# Changes to a nanobody against a bacterial DUF2442 domain-containing protein

Target, the DUF2442 domain-containing protein: MLHITSAKYLSGYKLWIAFDDGTSGEVDLANELKGSMFEPLKDLAEFQNVSVDPELETIVWPNGADLAPEFLKALQSKQSV

Starting nanobody (numbered sequentially, not by an antibody scheme): QVQLVQSGGGLVQAGGSLRLSCAASVRDLSIYAMGWYRQAPGKQRELVADISFGGIPDYADSGKGRFTISRDNAKNTVYLQMNRLKPEDTAVYYCHAFGGRSYSGEAWGQGTQVTVSS

Predicted complex (target, then binder):
Amino acid sequence: MLHITSAKYLSGYKLWIAFDDGTSGEVDLANELKGSMFEPLKDLAEFQNVSVDPELETIVWPNGADLAPEFLKALQSKQSV
Amino acid sequence: QVQLVQSGGGLVQAGGSLRLSCAASVRDLSIYAMGWYRQAPGKQRELVADISFGGIPDYADSGKGRFTISRDNAKNTVYLQMNRLKPEDTAVYYCHAFGGRSYSGEAWGQGTQVTVSS
């Protein structure tokens, strides 16, 4: 099971994500913030309130949104050149 | 817990079309990334198409240009439109949902047989 070890806000809707498999990379979530749970995160102040939850071992936001590490790794791979 | 119920498979002649449907037992499908996988006899399960939370589709080479994944969050349903089917597309097709850790994560549909006759 893949886990996130750290997350850092970069700019816009971009985060730097480190995984417990030793890899890390940038992900851009600008096109993923849709629906009742994620739309509020379009407010950059709310988006920046991201943290790594020590029990879930993934990124979470105060409104209860979270994203699976496997999704974030797949998205990072698709966005890499 | 997410339950996925699939429909729309069956037997079709080569060159024909099928639309697979996957209904999810969730309040809000928008918090899930969705996908379709397939498994032919003697082969490993392989990705066919996925669609992100934001509705961005991505396709495996095997179906690119012929298959279209879509989601209708109002109906909690994901579709795979398969056109110009070939005998090589014969497989059991599985719907897949993938959400955050706090939403019970991952679920698979029961599988739908697609058989393409030559």

All structures and changes in binding described here came from prediction, not measurement.

## Step 1: S52→T + P57→T + F98→L

In the binder's CDR2, S52 hydrogen-bonded to target E32, while P57 had no lasting contact. F98 in CDR3 lay against target A68 and E70.

The variant was a better predicted binder and became the template. T52 kept the hydrogen bond, and both it and L98 reached target F71. T57 made no stable contact, and binder D28 lost its bond to target S36. Added nonpolar packing around F71 may have outweighed that loss.

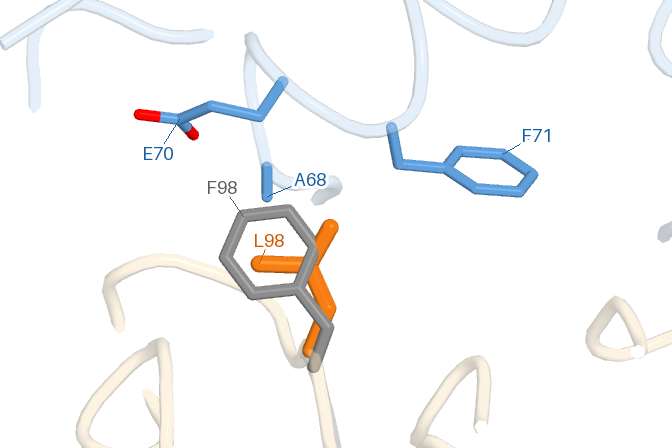
F98→L beside target A68, E70 and F71, with the old side chain gray, the new one orange and target residues blue. The close-ups each come from a single predicted structure, whose polar contacts are dashed; the description keeps to bonds found in a majority of the models.

## Step 2: T52→S + G99→N + Y103→S

Binder T52 touched target E32 and F71. In CDR3, G99 grazed target A68, and Y103 hydrogen-bonded to the backbone of target D66.

The calculation strongly disfavored the set, giving no reliable binding arrangement. Losing threonine's methyl group could have contributed, but the three effects were inseparable.

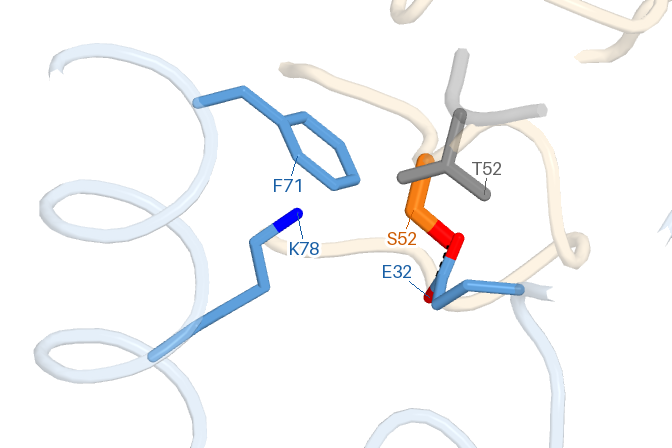
T52→S near target E32, F71 and K78.

## Step 3: D50→A + I56→T + Y103→R

Binder D50 in CDR2 formed a salt bridge with target K78, I56 rested on target N31, and Y103 bonded to target D66.

This variant came out far behind in the prediction, with its placement uncertain. Alanine could not pair with lysine's charge, one plausible cost.

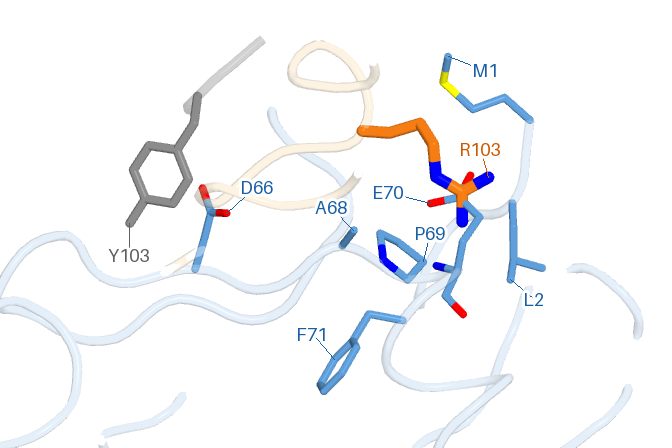
Y103→R overlaid on the template's pose, near target D66, P69 and E70.

## Step 4: D28→S + G99→N + R101→F

Binder D28 in CDR1 and G99 only brushed the target. R101 in CDR3 packed against target M1, L56, T58 and P69, hydrogen-bonded to L2 and D66, and formed a salt bridge with E70.

The modelled interface deteriorated sharply, leaving no dependable pose. Phenylalanine lacked arginine's charge and side-chain hydrogen-bond donors, a likely liability.

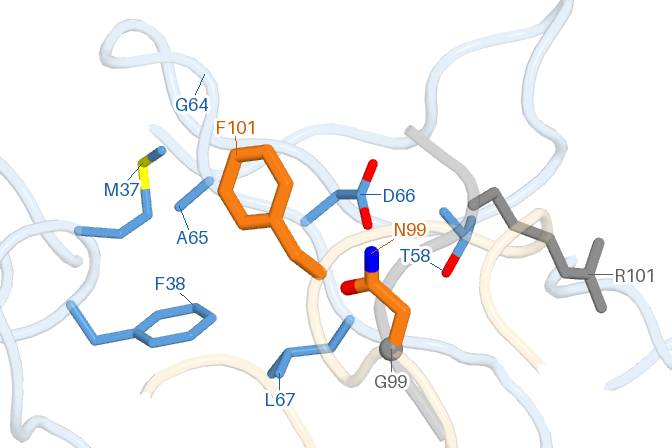
R101→F and G99→N overlaid on the template's pose, near target F38, T58 and D66.

## Step 5: F53→Q + I56→S

Binder F53 in CDR2 lay against target F38, L67 and F71, with its backbone bonded to E32. Binder I56 touched target N31.

The pair was computed to be favorable and was carried forward. Q53 retained only the E32 and F71 contacts, S56 grazed E32, and binder Y103 gained packing on target A65 and D66. The contacts did not clearly explain the gain, though less bulk in CDR2 may have let CDR3 settle closer.

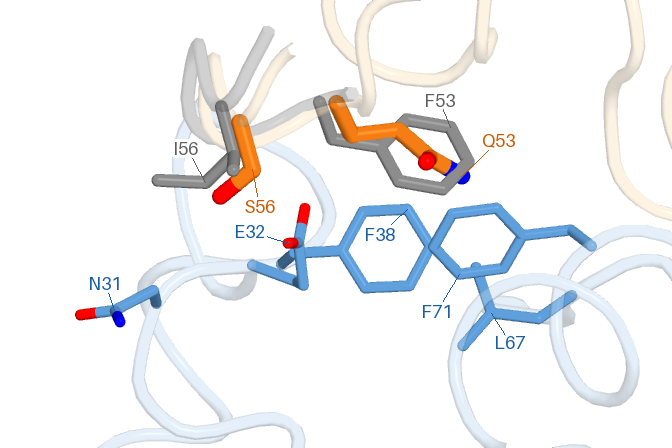
F53→Q and I56→S near target N31, E32, F38, L67 and F71.

## Step 6: G54→Q + S102→Q

The backbone of binder G54 in CDR2 bonded to target E32 and K34. S102 in CDR3 bonded to target D66 through both backbone and side chain.

The result was a much poorer predicted binder that could not be placed reliably. Glutamine may have been too long for these close polar contacts.

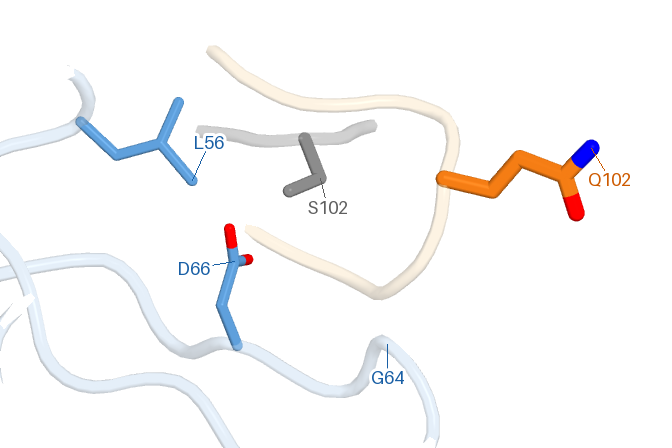
S102→Q overlaid on the template's pose, near target L56, G64 and D66.

## Step 7: I31→L + R101→H + S102→W

Binder I31 in CDR1 rested on target M37 and F38. R101 held its network around target E70, and S102 bonded to target D66.

These changes were computed to be highly unfavorable, and no trustworthy complex emerged. Short, mostly neutral histidine probably could not replace arginine, and tryptophan removed serine's hydroxyl.

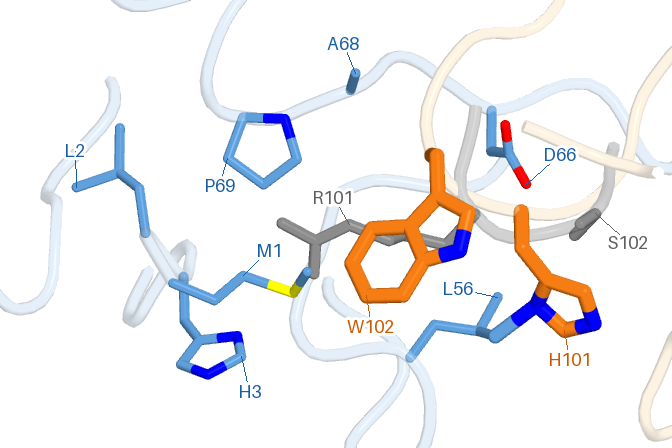
R101→H and S102→W near target M1, L2, L56, D66 and P69.

## Step 8: D50→G + G54→A + R101→V

Binder D50 and R101 paired with target K78 and E70, respectively, while G54 bonded to target E32 and K34.

The prediction put this variant far behind, without a settled pose. Removing the charged partners of both salt bridges was a likely cause.

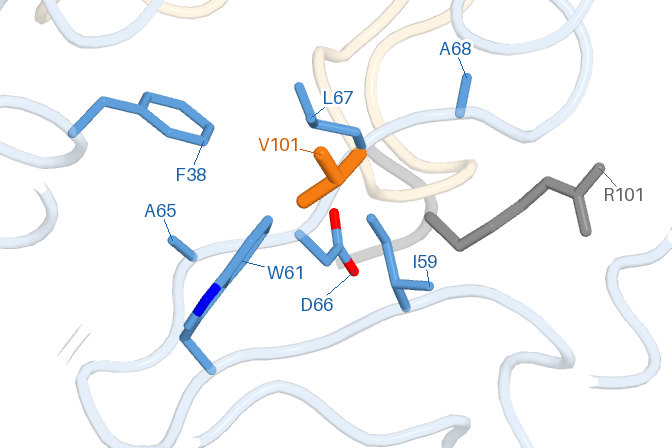
R101→V overlaid on the template's pose, near target F38, D66 and A68.

## Step 9: S30→Q + G54→N

Binder S30 in CDR1 skimmed target K34 and G35, and G54 made its backbone bonds to target E32 and K34.

The pair was heavily disfavored by the calculation, and its position was unresolved. Since S30 touched so little, suspicion fell on position 54, where the loop may need glycine's small size or backbone freedom.

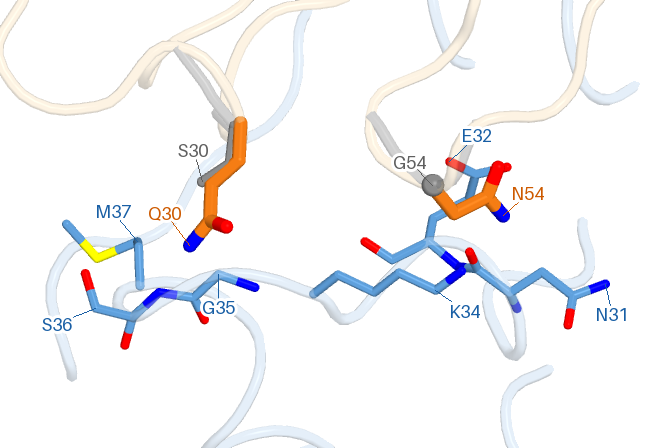
G54→N and S30→Q overlaid on the template's pose, near target E32, K34 and G35.

## Step 10: A33→M + G99→V + Y103→P

Binder A33 in CDR1 touched target F71, and G99 grazed target A68. Y103 packed against target A65 and D66 and bonded to the G64 and D66 backbones.

The modelled interface improved greatly, making this the template. M33 covered target F71 and A74, while V99 met F38 and formed a backbone-to-backbone bond with A68. P103 had no lasting contact, so tyrosine's interactions were dispensable here. Binder T52 gained target K78, and G54 lost its bond to target K34. Fuller hydrophobic packing, perhaps with a stiffer CDR3, could explain the gain, though no change was isolated.

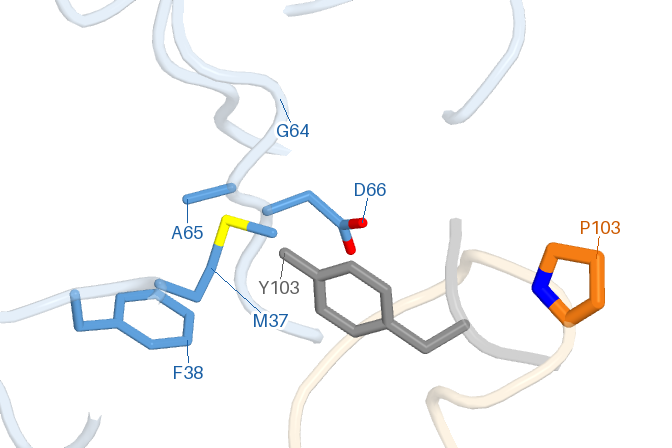
Y103→P near target G64, A65 and D66.

## Step 11: S30→N + S56→E + S102→Y

Binder S30 lightly touched target K34 and G35, and S56 lightly touched E32 and K78. S102 hydrogen-bonded to target D66.

This was a far poorer predicted binder. The pose shifted: N30 bonded to target K34, E56 met L75 and K78, and Y102 reached target L56 instead of D66. Binder Y32 gained hydrophobic contacts, but I31 lost target G35 and F38, and M33 lost F71. The new contacts apparently did not compensate.

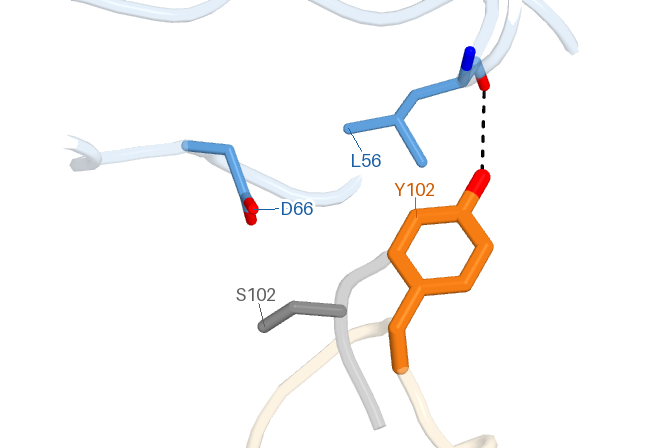
S102→Y near target L56 and D66.

## Step 12: S56→G + L98→I

Binder S56 sat at the interface's edge, while L98 lay against target A68, E70 and F71.

The variant came out behind in the prediction. G56 only grazed target K78, and I98 kept A68 and E70 but lost F71. Isoleucine branches nearer the backbone, which may have cost it that reach.

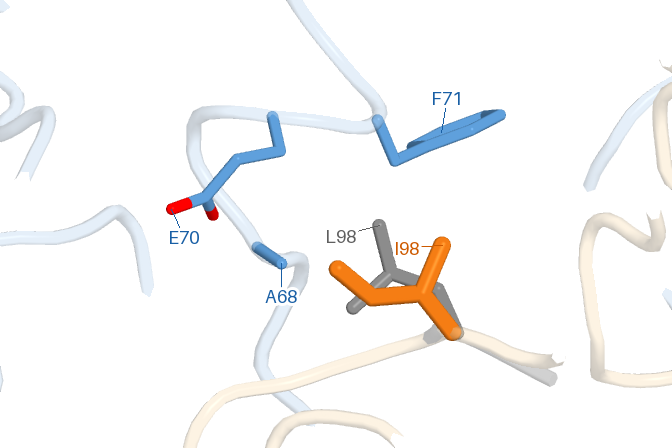
L98→I near target A68, E70 and F71.

## Step 13: Q53→Y + T57→P + R101→Y

Binder Q53 contacted target E32 and F71, T57 brushed K78, and R101 paired with E70 amid its other contacts.

The calculation strongly disfavored this set and found no convincing arrangement. Tyrosine could not supply the salt bridge at 101, and renewed bulk at 53 may have added to the cost.

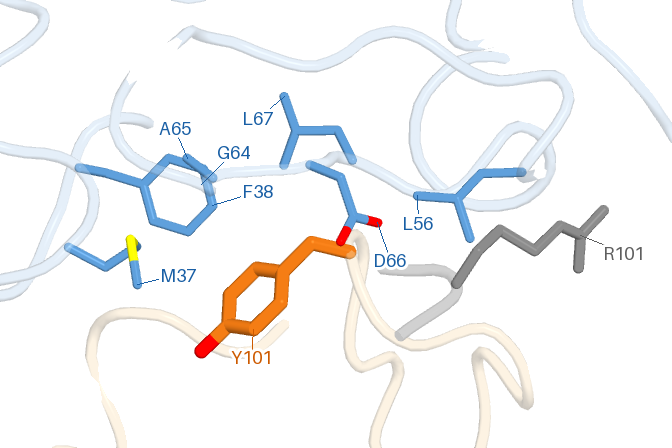
R101→Y overlaid on the template's pose, near target F38, L56 and D66.

## Step 14: S56→F + L98→G + G100→F

Binder S56 made little contact, L98 packed against target A68, E70 and F71, and G100 in CDR3 skimmed D66, L67 and A68.

The modelled interface deteriorated badly, with no dependable placement. Glycine removed the side-chain packing at 98, and a ring at 100 may have crowded the target.

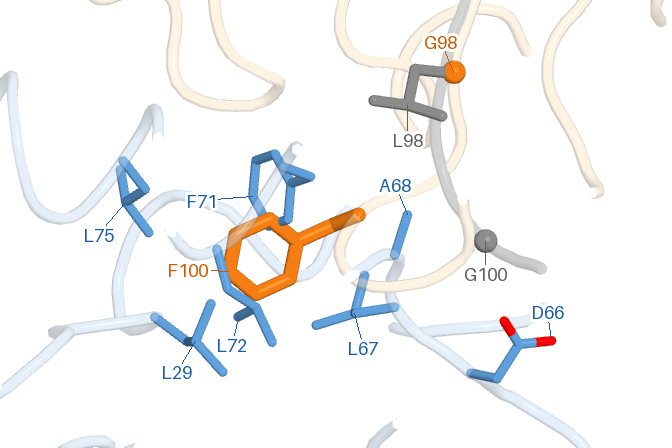
G100→F and L98→G overlaid on the template's pose, near target L67, A68 and F71.

## Step 15: G100→A + R101→W

Binder G100 lay lightly along target D66 to A68, and R101 reached from target M1 to E70.

The pair was computed to be very unfavorable. A100 bonded to the target A68 backbone and touched F71, but W101 merely packed against F38 and D66. Binder I31 also lost its packing, and Q53 its backbone bond. Losing arginine's network was the likeliest cause.

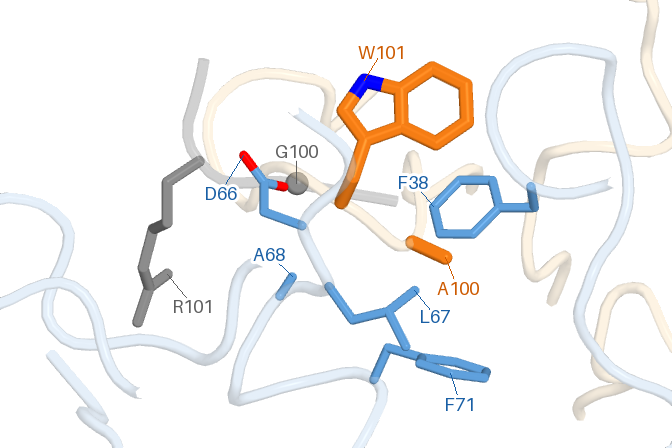
R101→W and G100→A near target F38, D66, A68 and F71, with the old binder overlaid on the new pose.

## Step 16: D50→R + G54→E + L98→I

Binder D50 paired with target K78, G54 bonded to target N31 and E32, and L98 touched A68, E70 and F71.

The variant fell far behind in the prediction, and its pose was unreliable. Like-charge repulsion was plausible twice over: R50 near target K78, and E54 near target E32.

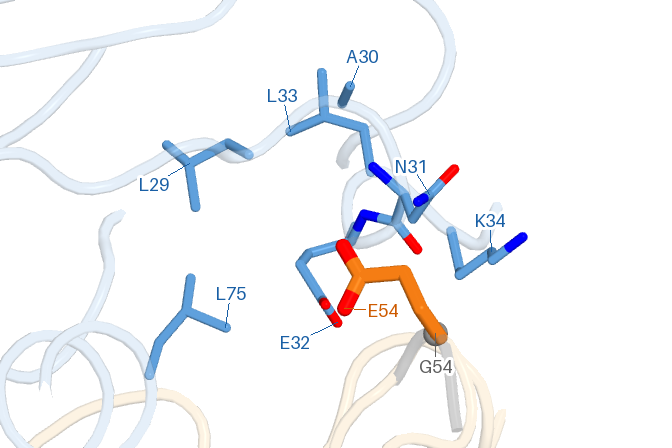
G54→E overlaid on the template's pose, near target N31, E32 and K34.

## Step 17: S30→N + I31→A

Binder S30 grazed target K34 and G35, while I31 packed against G35 and F38.

Predicted binding was essentially unchanged, and the template was kept. Both new residues only brushed target K34 and G35, and binder R101 traded target L56 for A68. The packing of I31 therefore seemed dispensable.

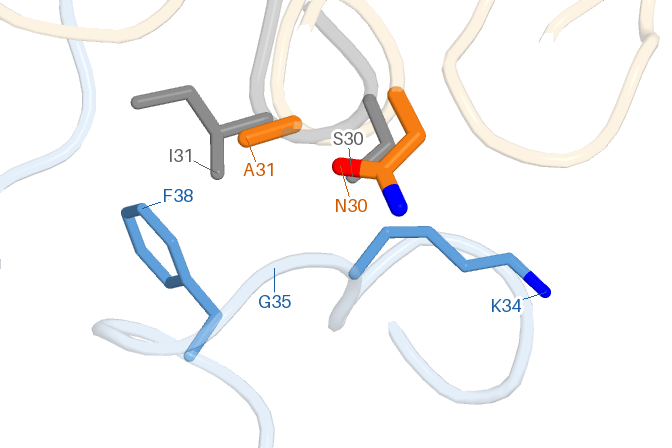
I31→A and S30→N near target K34, G35 and F38.

## Step 18: T52→S + Q53→F

Binder T52 bonded to target E32 and packed against F71 and K78. Q53 contacted E32 and F71.

Restoring these two starting residues gave a much poorer predicted binder with a shifted pose. S52 kept only the hydrogen bond. F53 met target F38, L67 and F71 but lost E32, and binder M33 moved from target A74 to K78. The ring may have displaced neighboring packing, compounding the loss of threonine's methyl.

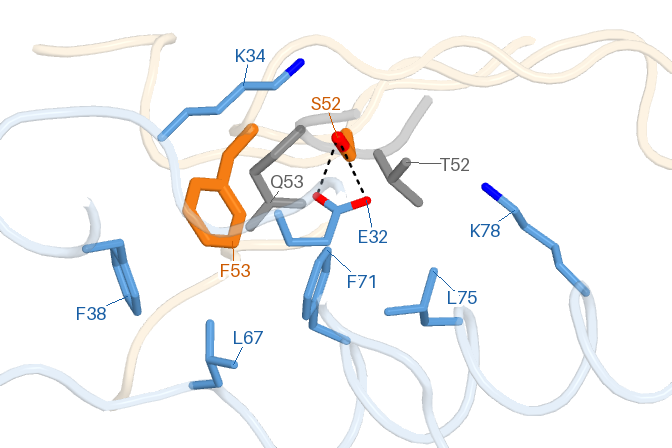
Q53→F and T52→S near target E32, F38, L67, F71 and K78.

## Step 19: I31→Y + G100→K

Binder I31 rested on target G35 and F38, and G100 skimmed target D66 to A68.

The calculation strongly disfavored the pair. Y31 added bonds to the target S36 and M37 backbones, while K100 formed a salt bridge with E32 and packed against L67 and F71. However, binder M33 and Q53 both lost F71, and Q53 lost its E32 bond. Lysine may have taken over their space, so its new contacts came at the expense of established ones.

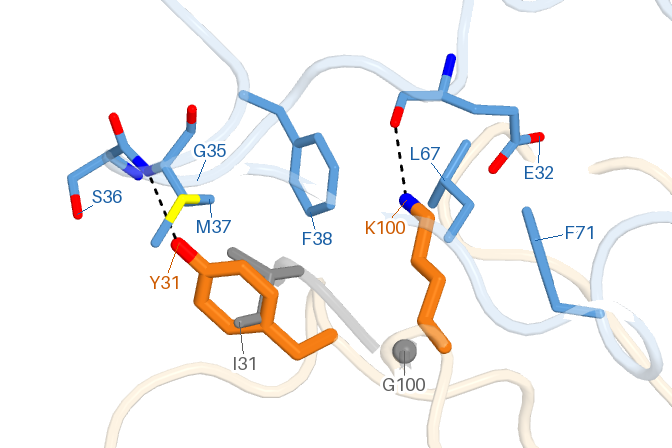
I31→Y and G100→K near target E32, S36, M37, L67 and F71.

## What the predictions favor

The best design came from step 10 and carried A33→M + S52→T + F53→Q + I56→S + P57→T + F98→L + G99→V + Y103→P. It was a far better predicted binder than the start, with a confidently modelled interface.

Final nanobody: QVQLVQSGGGLVQAGGSLRLSCAASVRDLSIYMMGWYRQAPGKQRELVADITQGGSTDYADSGKGRFTISRDNAKNTVYLQMNRLKPEDTAVYYCHALVGRSPSGEAWGQGTQVTVSS

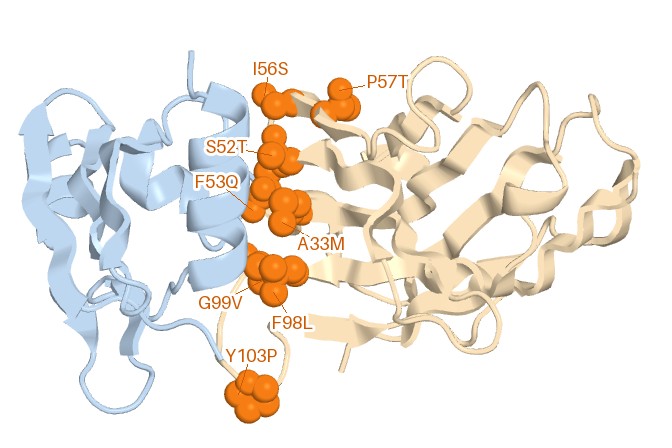
The final complex, with the target pale blue, the binder pale orange and changed side chains as orange spheres.

Because changes always came in groups, preferences at single positions remain inferences. The predictions favored surrounding target F71 with moderately sized side chains: binder M33, T52, Q53 and L98, with V99 against target F38 and A68. They also favored keeping long, positive R101 opposite target E70, acidic D50 opposite K78, and small hydroxyl-bearing residues at 52 and 102 for E32 and D66. Glycine suited binder position 54, whose backbone bonded to target N31 and E32, and was also the safest choice at 100.

Binder positions 30, 31 and 103 appeared to tolerate some change. The predictions argued against removing either salt bridge, placing rings at 53 or 101, enlarging 54, 100 or 102, and adding contacts that displace the packing around target F71.